Q: The target is a four-helix bundle protein from an unclassified Candidatus Saccharibacteria, possibly just one domain of it: MNISQIKAQKLEDRMMVFAVSCIDLARNTSKTAENKVILNQLVRAASSVGANYTEANNAISKLDFRNKLYIAKKEAEESRYWLRLLGMSNPEVETAELVNESTELLLILQKSVSTLKNGN

The starting binder is a nanobody, numbered sequentially along its chain: QVQLVESGGGSVQAGGSLRLSCAASGSLIRILLMGWYRQAPGKQRELVAAITSSGSPQYADFVKGRFTISRDNAKNTVYLQMNSLKPEDTAVYYCKAKVTRESNPDYLYSYWGQGTQVTVSS

In silico complex, binder last:
């Protein structure tokens, strides 16, 4: 396993931890009607970050790789939106660490999308 | 660096009133949400009231119209008017702010005040 494969696996693991953390947050948030909607969207988006990144790492073409990476980036953006909405509508729910982690994942994915010369 | 300065705590008889203030200071920040939490001995810290920068308030169920949160945007200050106080309201009251920084607006930060004691005697 080369250095690029190790870095990809570490990022996949990090994205798994992010998704699990969002699931744990959802489990511990009160289940009002509006919160059920927000939490469902959050869990879907958060789990999709790693799912699409894993698919990108198994892509058979540069175009497929870039498309899956872009989708993973969009899911990180969406996760951040739902986390911010959740924290604003539920002052007692602490969302800062997950908002900031989704921002970090977003920046990593944006850098990868922007590095187009060889499709790293 | 953001600092939260609380004032207005103290002792009062049941049925009385107190007004808490929390002033937020710091340069190049945007305050998204400010609020009040309380912690009685042996209990977990709980939300009392919070207010957005647009003035939209939220209250815990136990408040039942007895407390009113308000804000002065020009001073970055929130107030908690506490009326009809009960011995059960005895706790340390903490101010909390959720902010972004103008240089890095995609990141969210939470800050707490040092707390102010409210004591309501029978």
């Amino acid at each position: 396993m080369n250095i690029s494969q190790i870095k990809a696996q570490k990022l996949e693991d990090r994205m798994m931890v992010f998704a699990v953390s969002c699931i744990d947050l959802a489990r511990n948030t009160s289940k009002t009607a509006e919160n059920k909607v927000i939490l469902n969207q959050l869990v879907r988006a958060a789990s999709s970050v790693g799912a699409n990144y894993t698919e990108a790492n198994n892509a058979i073409s540069k175009l497929d790789f870039r498309n899956k990476l872009y989708i993973a980036k969009k899911e990180a953006e969406e996760s951040r939106y739902w986390l911010r909405l959740l924290g604003m509508s539920n002052p007692e729910v602490e969302t800062a660490e997950l908002v900031n982690e989704s921002t970090e994942l977003l920046l990593i994915l944006q850098k990868s999308v922007s590095t187009l010369k060889n499709g790293n | 660096q953001v600092q939260l300065v609380e004032s207005g705590g103290g002792s009062v008889q049941a049925g009385g009133s107190l007004r808490l203030s929390c002033a937020a200071s710091g340069s190049l920040i945007r305050i998204l949400l400010m609020g009040w939490y309380r912690q009685a001995p042996g209990k977990q810290r709980e939300l009392v009231a919070a207010i957005t920068s647009s003035g939209s308030p939220q209250y815990a169920d136990f408040v039942k119209g007895r407390f009113t949160i308000s804000r002065d945007n020009a001073k970055n200050t929130v107030y908690l008017q506490m009326n009809s106080l009960k011995p059960e309201d005895t706790a340390v009251y903490y101010c909390k702010a959720k902010v972004t920084r103008e240089s890095n607006p995609d990141y969210l930060y939470s800050y707490w005040g040092q707390g102010t004691q409210v004591t309501v005697s029978s």

Where do they meet?

A: The site runs from the target helix carrying Arg80, Arg84 and Met88, through a loop containing Pro91 and Glu94, to the helix carrying Ala96 through Leu107. The nanobody's CDR1, CDR2 and framework gather around Met88 and the loop, while CDR3 reaches along the helices. All structures and binding effects here are computed, and however plausible, none has been measured.

Q: What happens with alanine 50 to methionine and serine 110 to glycine in the binder?

A: The modelled interaction gets much weaker, and the variant has no reliable pose. In the parent, the best design so far, Ala50 of CDR2 rests against the target's Pro91, while Ser110 of CDR3 only grazes its Glu94 and Ala96. Methionine may crowd the proline, or glycine may loosen CDR3.

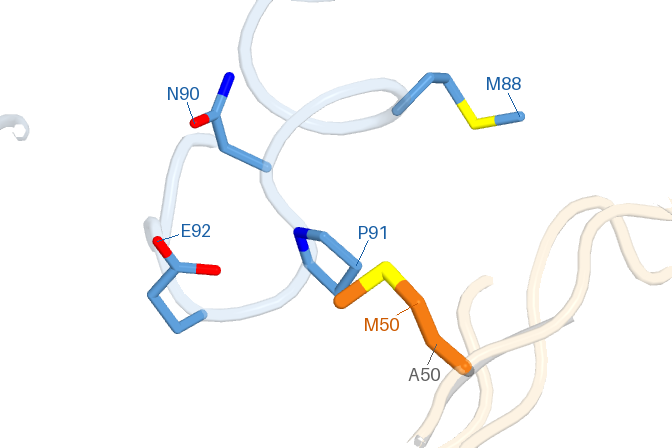
Alanine 50 to methionine, overlaid on the parent's pose near the target's Met88, Pro91 and Glu92, with the old side chain gray, the new one orange and target residues blue. The close-ups each come from a single predicted structure, whose polar contacts are dashed; the discussion ignores those that don't recur across predictions.

Q: And threonine 100 to isoleucine with serine 110 to arginine?

A: This pair greatly weakens the modelled interaction, leaving the pose uncertain. Both CDR3 residues lie at the margin, Thr100 brushing the target's Arg84 and Ser110 its Glu94 and Ala96. Such faint contacts do not explain the loss.

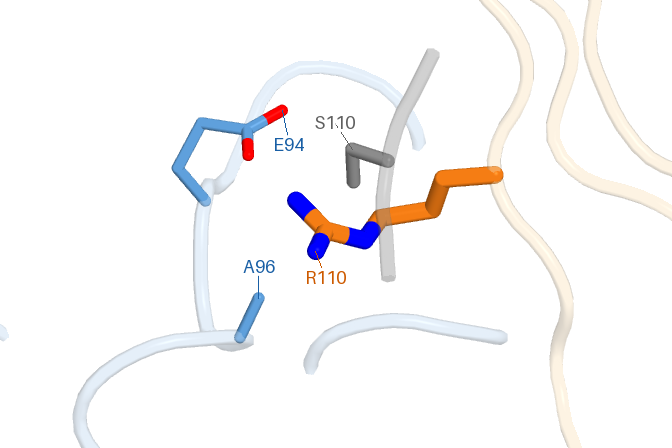
Serine 110 to arginine, with the target's Glu94 and Ala96.

Q: What about lysine 98 to tyrosine plus tyrosine 107 to asparagine?

A: The modelled interaction is far weaker, with no dependable placement. In the parent's CDR3, Lys98 hydrogen-bonds to the target backbone at Gly87 and Val93. Tyr107 lies against the target's Asn100, Thr103 and Glu104, and hydrogen-bonds to that glutamate. Asparagine probably cannot cover the same surface, though either edit could be responsible.

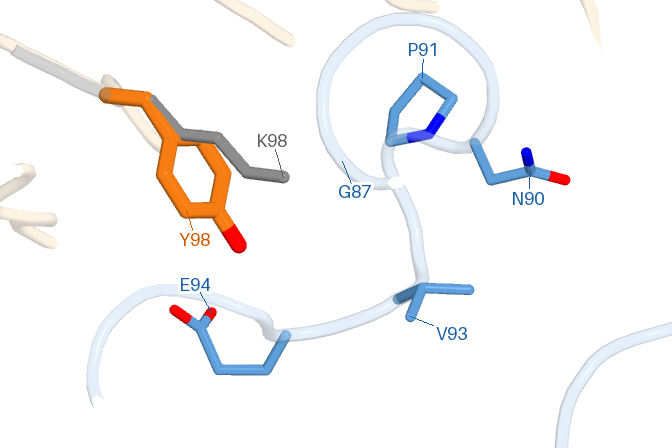
Lysine 98 to tyrosine, overlaid on the parent's pose beside the target's Gly87, Pro91 and Val93.

Q: How does leucine 108 to phenylalanine fare?

A: It makes the modelled interaction much weaker, and no clear pose emerges. Leu108 in CDR3 sits against the target's Ala96 and Val99, with a backbone hydrogen bond to Asn100. A broad, rigid ring may not fit where the leucine does.

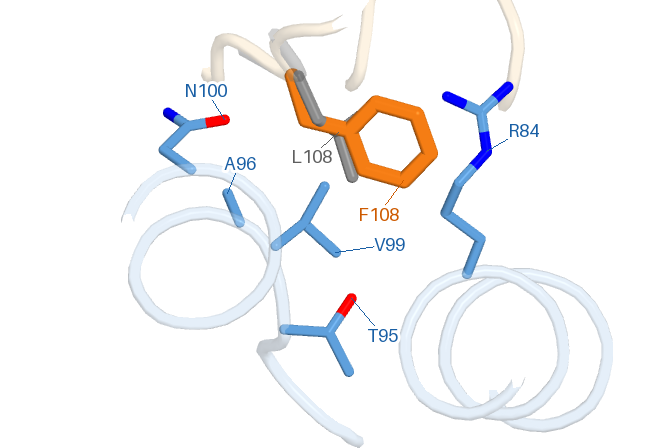
Leucine 108 to phenylalanine, with the target's Arg84, Ala96, Val99 and Asn100.

Q: Lysine 98 to asparagine, together with proline 105 to glutamate?

A: Again the modelled interaction weakens sharply and the pose is unresolved. Asparagine may be too short to reach the target backbone as Lys98 does. Pro105 hardly meets the target's Arg84, but its ring could be shaping CDR3. The effects cannot be separated.

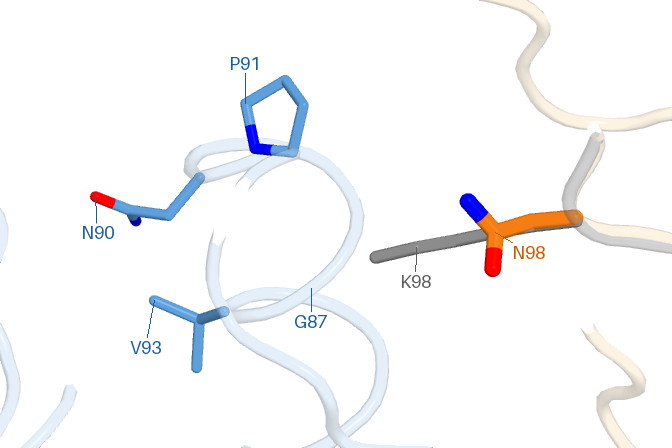
Lysine 98 to asparagine, overlaid on the parent's pose near the target's Gly87 and Val93.

Q: What do aspartate 106 to threonine and leucine 108 to valine do?

A: They leave a far weaker modelled interaction, without a trustworthy pose. Asp106 in CDR3 forms a salt bridge with the target's Arg80 and a backbone hydrogen bond with its Thr103, while Leu108 covers its Ala96 and Val99. Both replacements are short and branch next to the backbone, which might distort this stretch of CDR3.

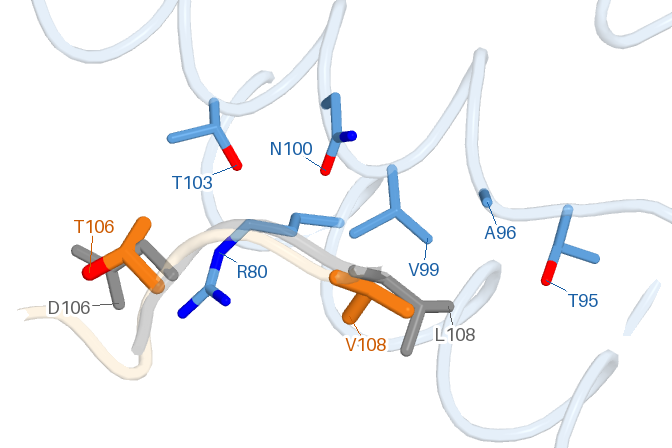
Aspartate 106 to threonine and leucine 108 to valine, with the target's Arg80, Ala96, Val99 and Thr103.

Q: And lysine 98 to threonine alone?

A: The modelled interaction is about unchanged, and the parent stays. Threonine makes no lasting contact with the target, so the lysine's hydrogen bonds to Gly87 and Val93 appear dispensable. Their loss alone is unlikely to explain the earlier variants at this position.

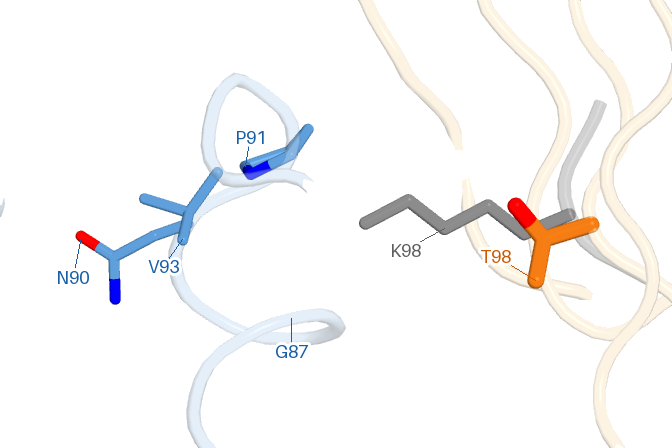
Lysine 98 to threonine, beside the target's Gly87 and Val93.

Q: What if the edit is lysine 98 to proline?

A: Then the modelled interaction gets weaker. Proline also loses steady contact with the target, although the binder's Leu33 now touches the target's Met88, and its Leu47 touches Glu92. Since threonine gives up the same hydrogen bonds at little cost, proline's constrained backbone and missing amide hydrogen are the likelier cause.

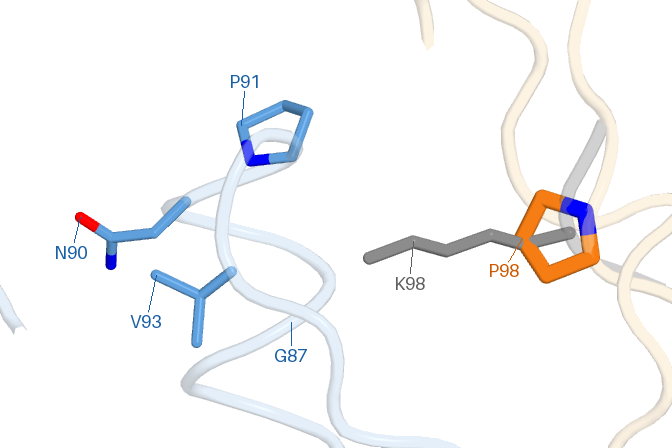
Lysine 98 to proline, beside the target's Gly87 and Val93.

Q: How about tyrosine 107 to arginine?

A: A much weaker modelled interaction results, with no settled pose. Arginine could in principle pair with the target's Glu104, but its flexible chain probably cannot replace the flat ring lying across Asn100, Thr103 and Glu104. This edit comes alone, so it shows that position 107 is sensitive.

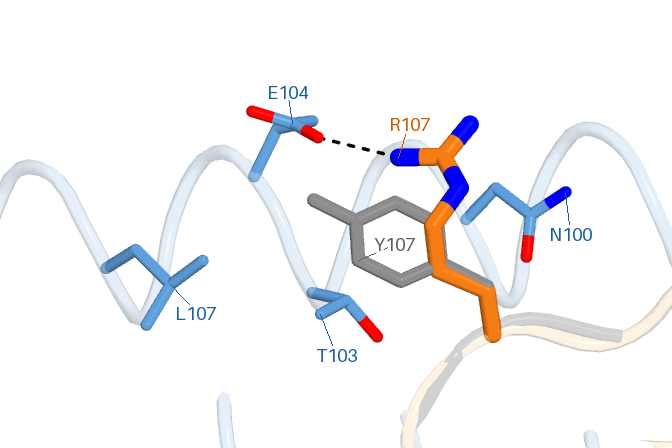
Tyrosine 107 to arginine, with the target's Asn100, Thr103, Glu104 and Leu107.

Q: Leucine 32 to tyrosine with tyrosine 107 to glutamate?

A: The modelled interaction becomes far weaker and the placement doubtful. Leu32 in CDR1 touches the target's Met88, where tyrosine may be too bulky. Glutamate at 107 removes the ring and would bring a negative charge near the target's Glu104. Either could contribute.

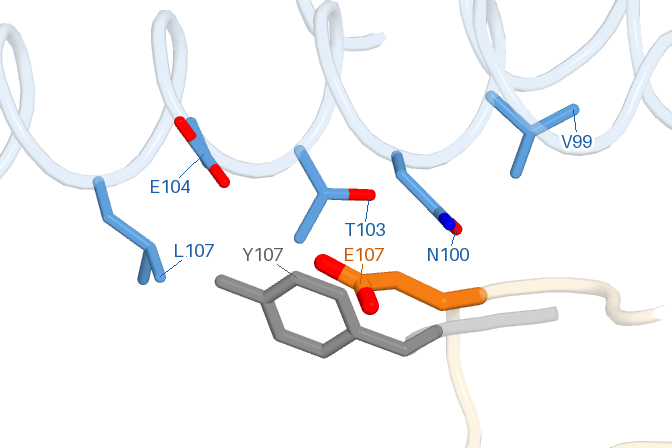
Tyrosine 107 to glutamate, with the target's Asn100, Thr103 and Glu104.

Q: And threonine 52 to lysine with tyrosine 107 to arginine?

A: Here too the modelled interaction is much weaker, with no credible pose. Thr52 in CDR2 leans on the target's Met88, an unpromising partner for a charge. But arginine at 107 causes a large loss by itself, so little can be learned about the lysine.

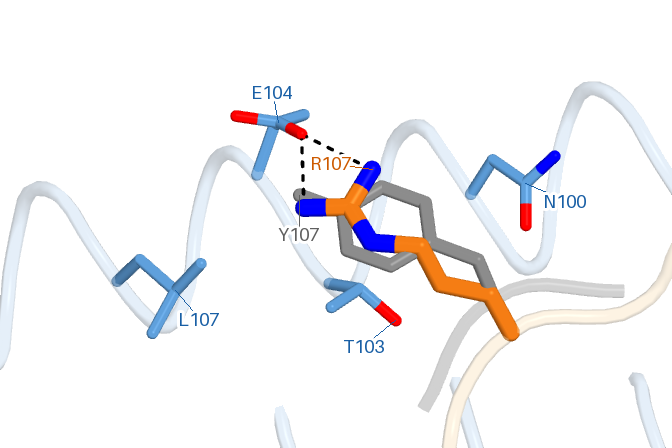
Tyrosine 107 to arginine in the paired variant, with the target's Asn100, Thr103 and Glu104.

Q: What comes of lysine 96 to glutamate?

A: The modelled interaction weakens greatly, and the binder finds no definite position. Lys96, at the base of CDR3, forms a salt bridge with the target's Glu94. Reversing the charge presumably turns that attraction into repulsion.

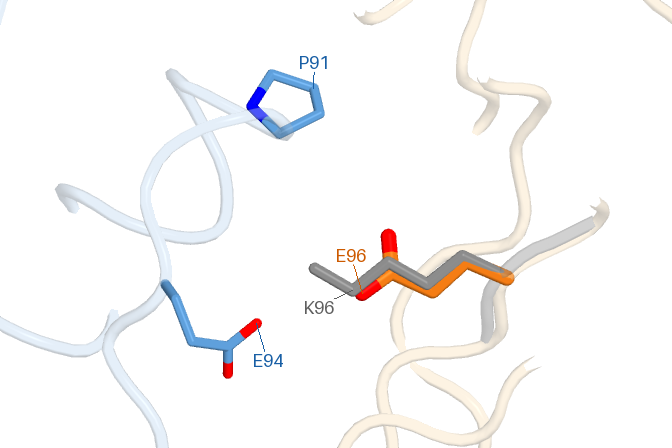
Lysine 96 to glutamate, overlaid on the parent's pose beside the target's Pro91 and Glu94.

Q: What about lysine 98 to leucine and aspartate 106 to leucine?

A: The modelled interaction gets stronger, and this variant becomes the parent. Leu98 holds no steady contact with the target. Leu106 gives up the salt bridge but lies against the target's Arg80 and Thr103, with backbone hydrogen bonds to both. The binder's Leu47 also gains contact with the target's Glu92. Leucine may suit the nonpolar parts of the arginine and threonine, and an exposed salt bridge is often worth little, but neither edit can be credited alone.

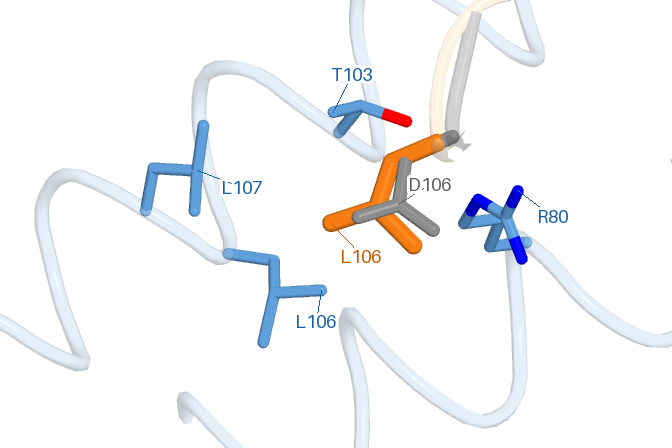
Aspartate 106 to leucine in the binder, with the target's Arg80, Thr103 and Leu107.

Q: On that parent, what does leucine 108 to glutamate do?

A: It strengthens the modelled interaction, and the edit is carried forward. Glu108 loses the leucine's contact with the target's Ala96, but keeps the contact with Val99 and the backbone hydrogen bond to Asn100, and adds a salt bridge with Arg84. Its slim, flexible chain seems able to lie on the valine while reaching the arginine. Phenylalanine and valine, tried on the earlier parent, offer no such charge.

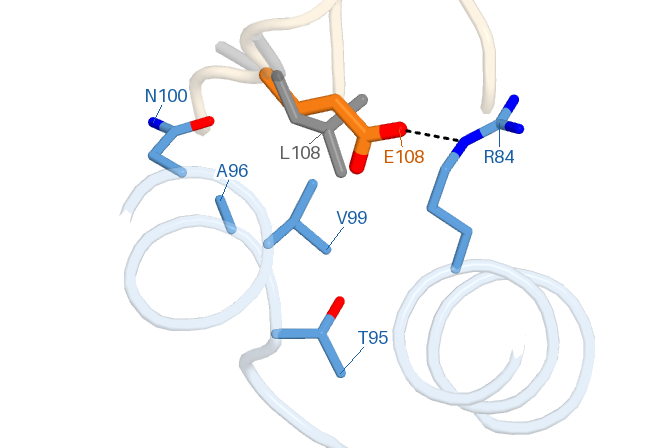
Leucine 108 to glutamate, with the target's Arg84, Ala96, Val99 and Asn100.

Q: And leucine 33 to threonine?

A: There is little change in the modelled interaction, so the parent is kept. Thr33 in CDR1 retains the contact with the target's Pro91 and adds Met88. The binder's Thr52 also reaches Pro91, and its Ser53 hydrogen-bonds to the Met88 backbone. Meanwhile its Leu47 leaves Pro91 and its Gln58 loses a hydrogen bond to Met88. The gains and losses seem to cancel.

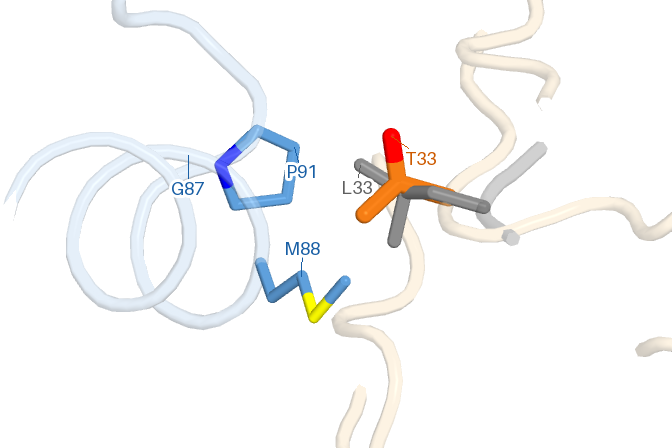
Leucine 33 to threonine, with the target's Gly87, Met88 and Pro91.

Q: Which design is best overall?

A: The one combining lysine 98 to leucine, aspartate 106 to leucine and leucine 108 to glutamate. Its modelled interaction is far stronger than the starting design's, and its interface is predicted with confidence. Its sequence is: QVQLVESGGGSVQAGGSLRLSCAASGSLIRILLMGWYRQAPGKQRELVAAITSSGSPQYADFVKGRFTISRDNAKNTVYLQMNSLKPEDTAVYYCKALVTRESNPLYEYSYWGQGTQVTVSS

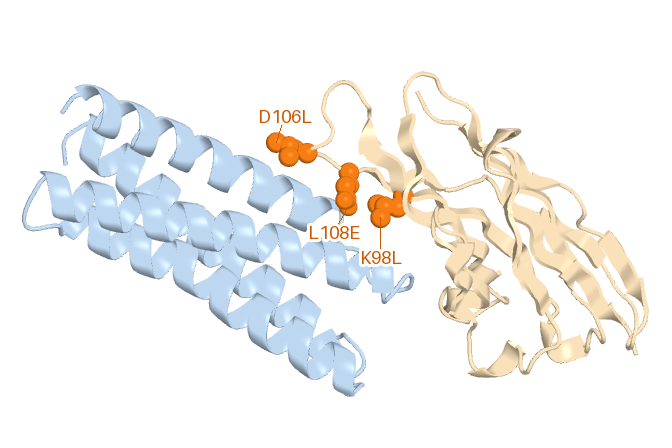
The final complex, with the target pale blue, the binder pale orange and the side chains that differ from the start as orange spheres.

Q: So what does this target want from a binder?

A: Along the helices, the predictions favor tyrosine at binder position 107, lying across the target's Asn100, Thr103 and Glu104. They favor glutamate at 108, pairing with Arg84 while resting on Val99. Leucine at 106 suits the surface by Arg80 and Thr103, though its benefit appears only together with leucine at 98, a position that need not touch the target.

At the target's loop, they favor a positive charge at binder position 96, opposite Glu94. The target's Pro91 is cradled by the binder's Leu33, Leu47, Ala50 and Gln58, with threonine about as good at 33. The binder's Tyr37 and Gln58 hydrogen-bond to the backbone of Pro91 and Met88, respectively.

The predictions argue against glutamate at binder position 96, proline at 98, arginine at 107 and phenylalanine at 108. Every variant lacking Tyr107 has a far weaker modelled interaction, so that ring is worth keeping. Larger side chains at 32, 50 and 52 appear only in weakened pairs, and their individual effects remain unknown.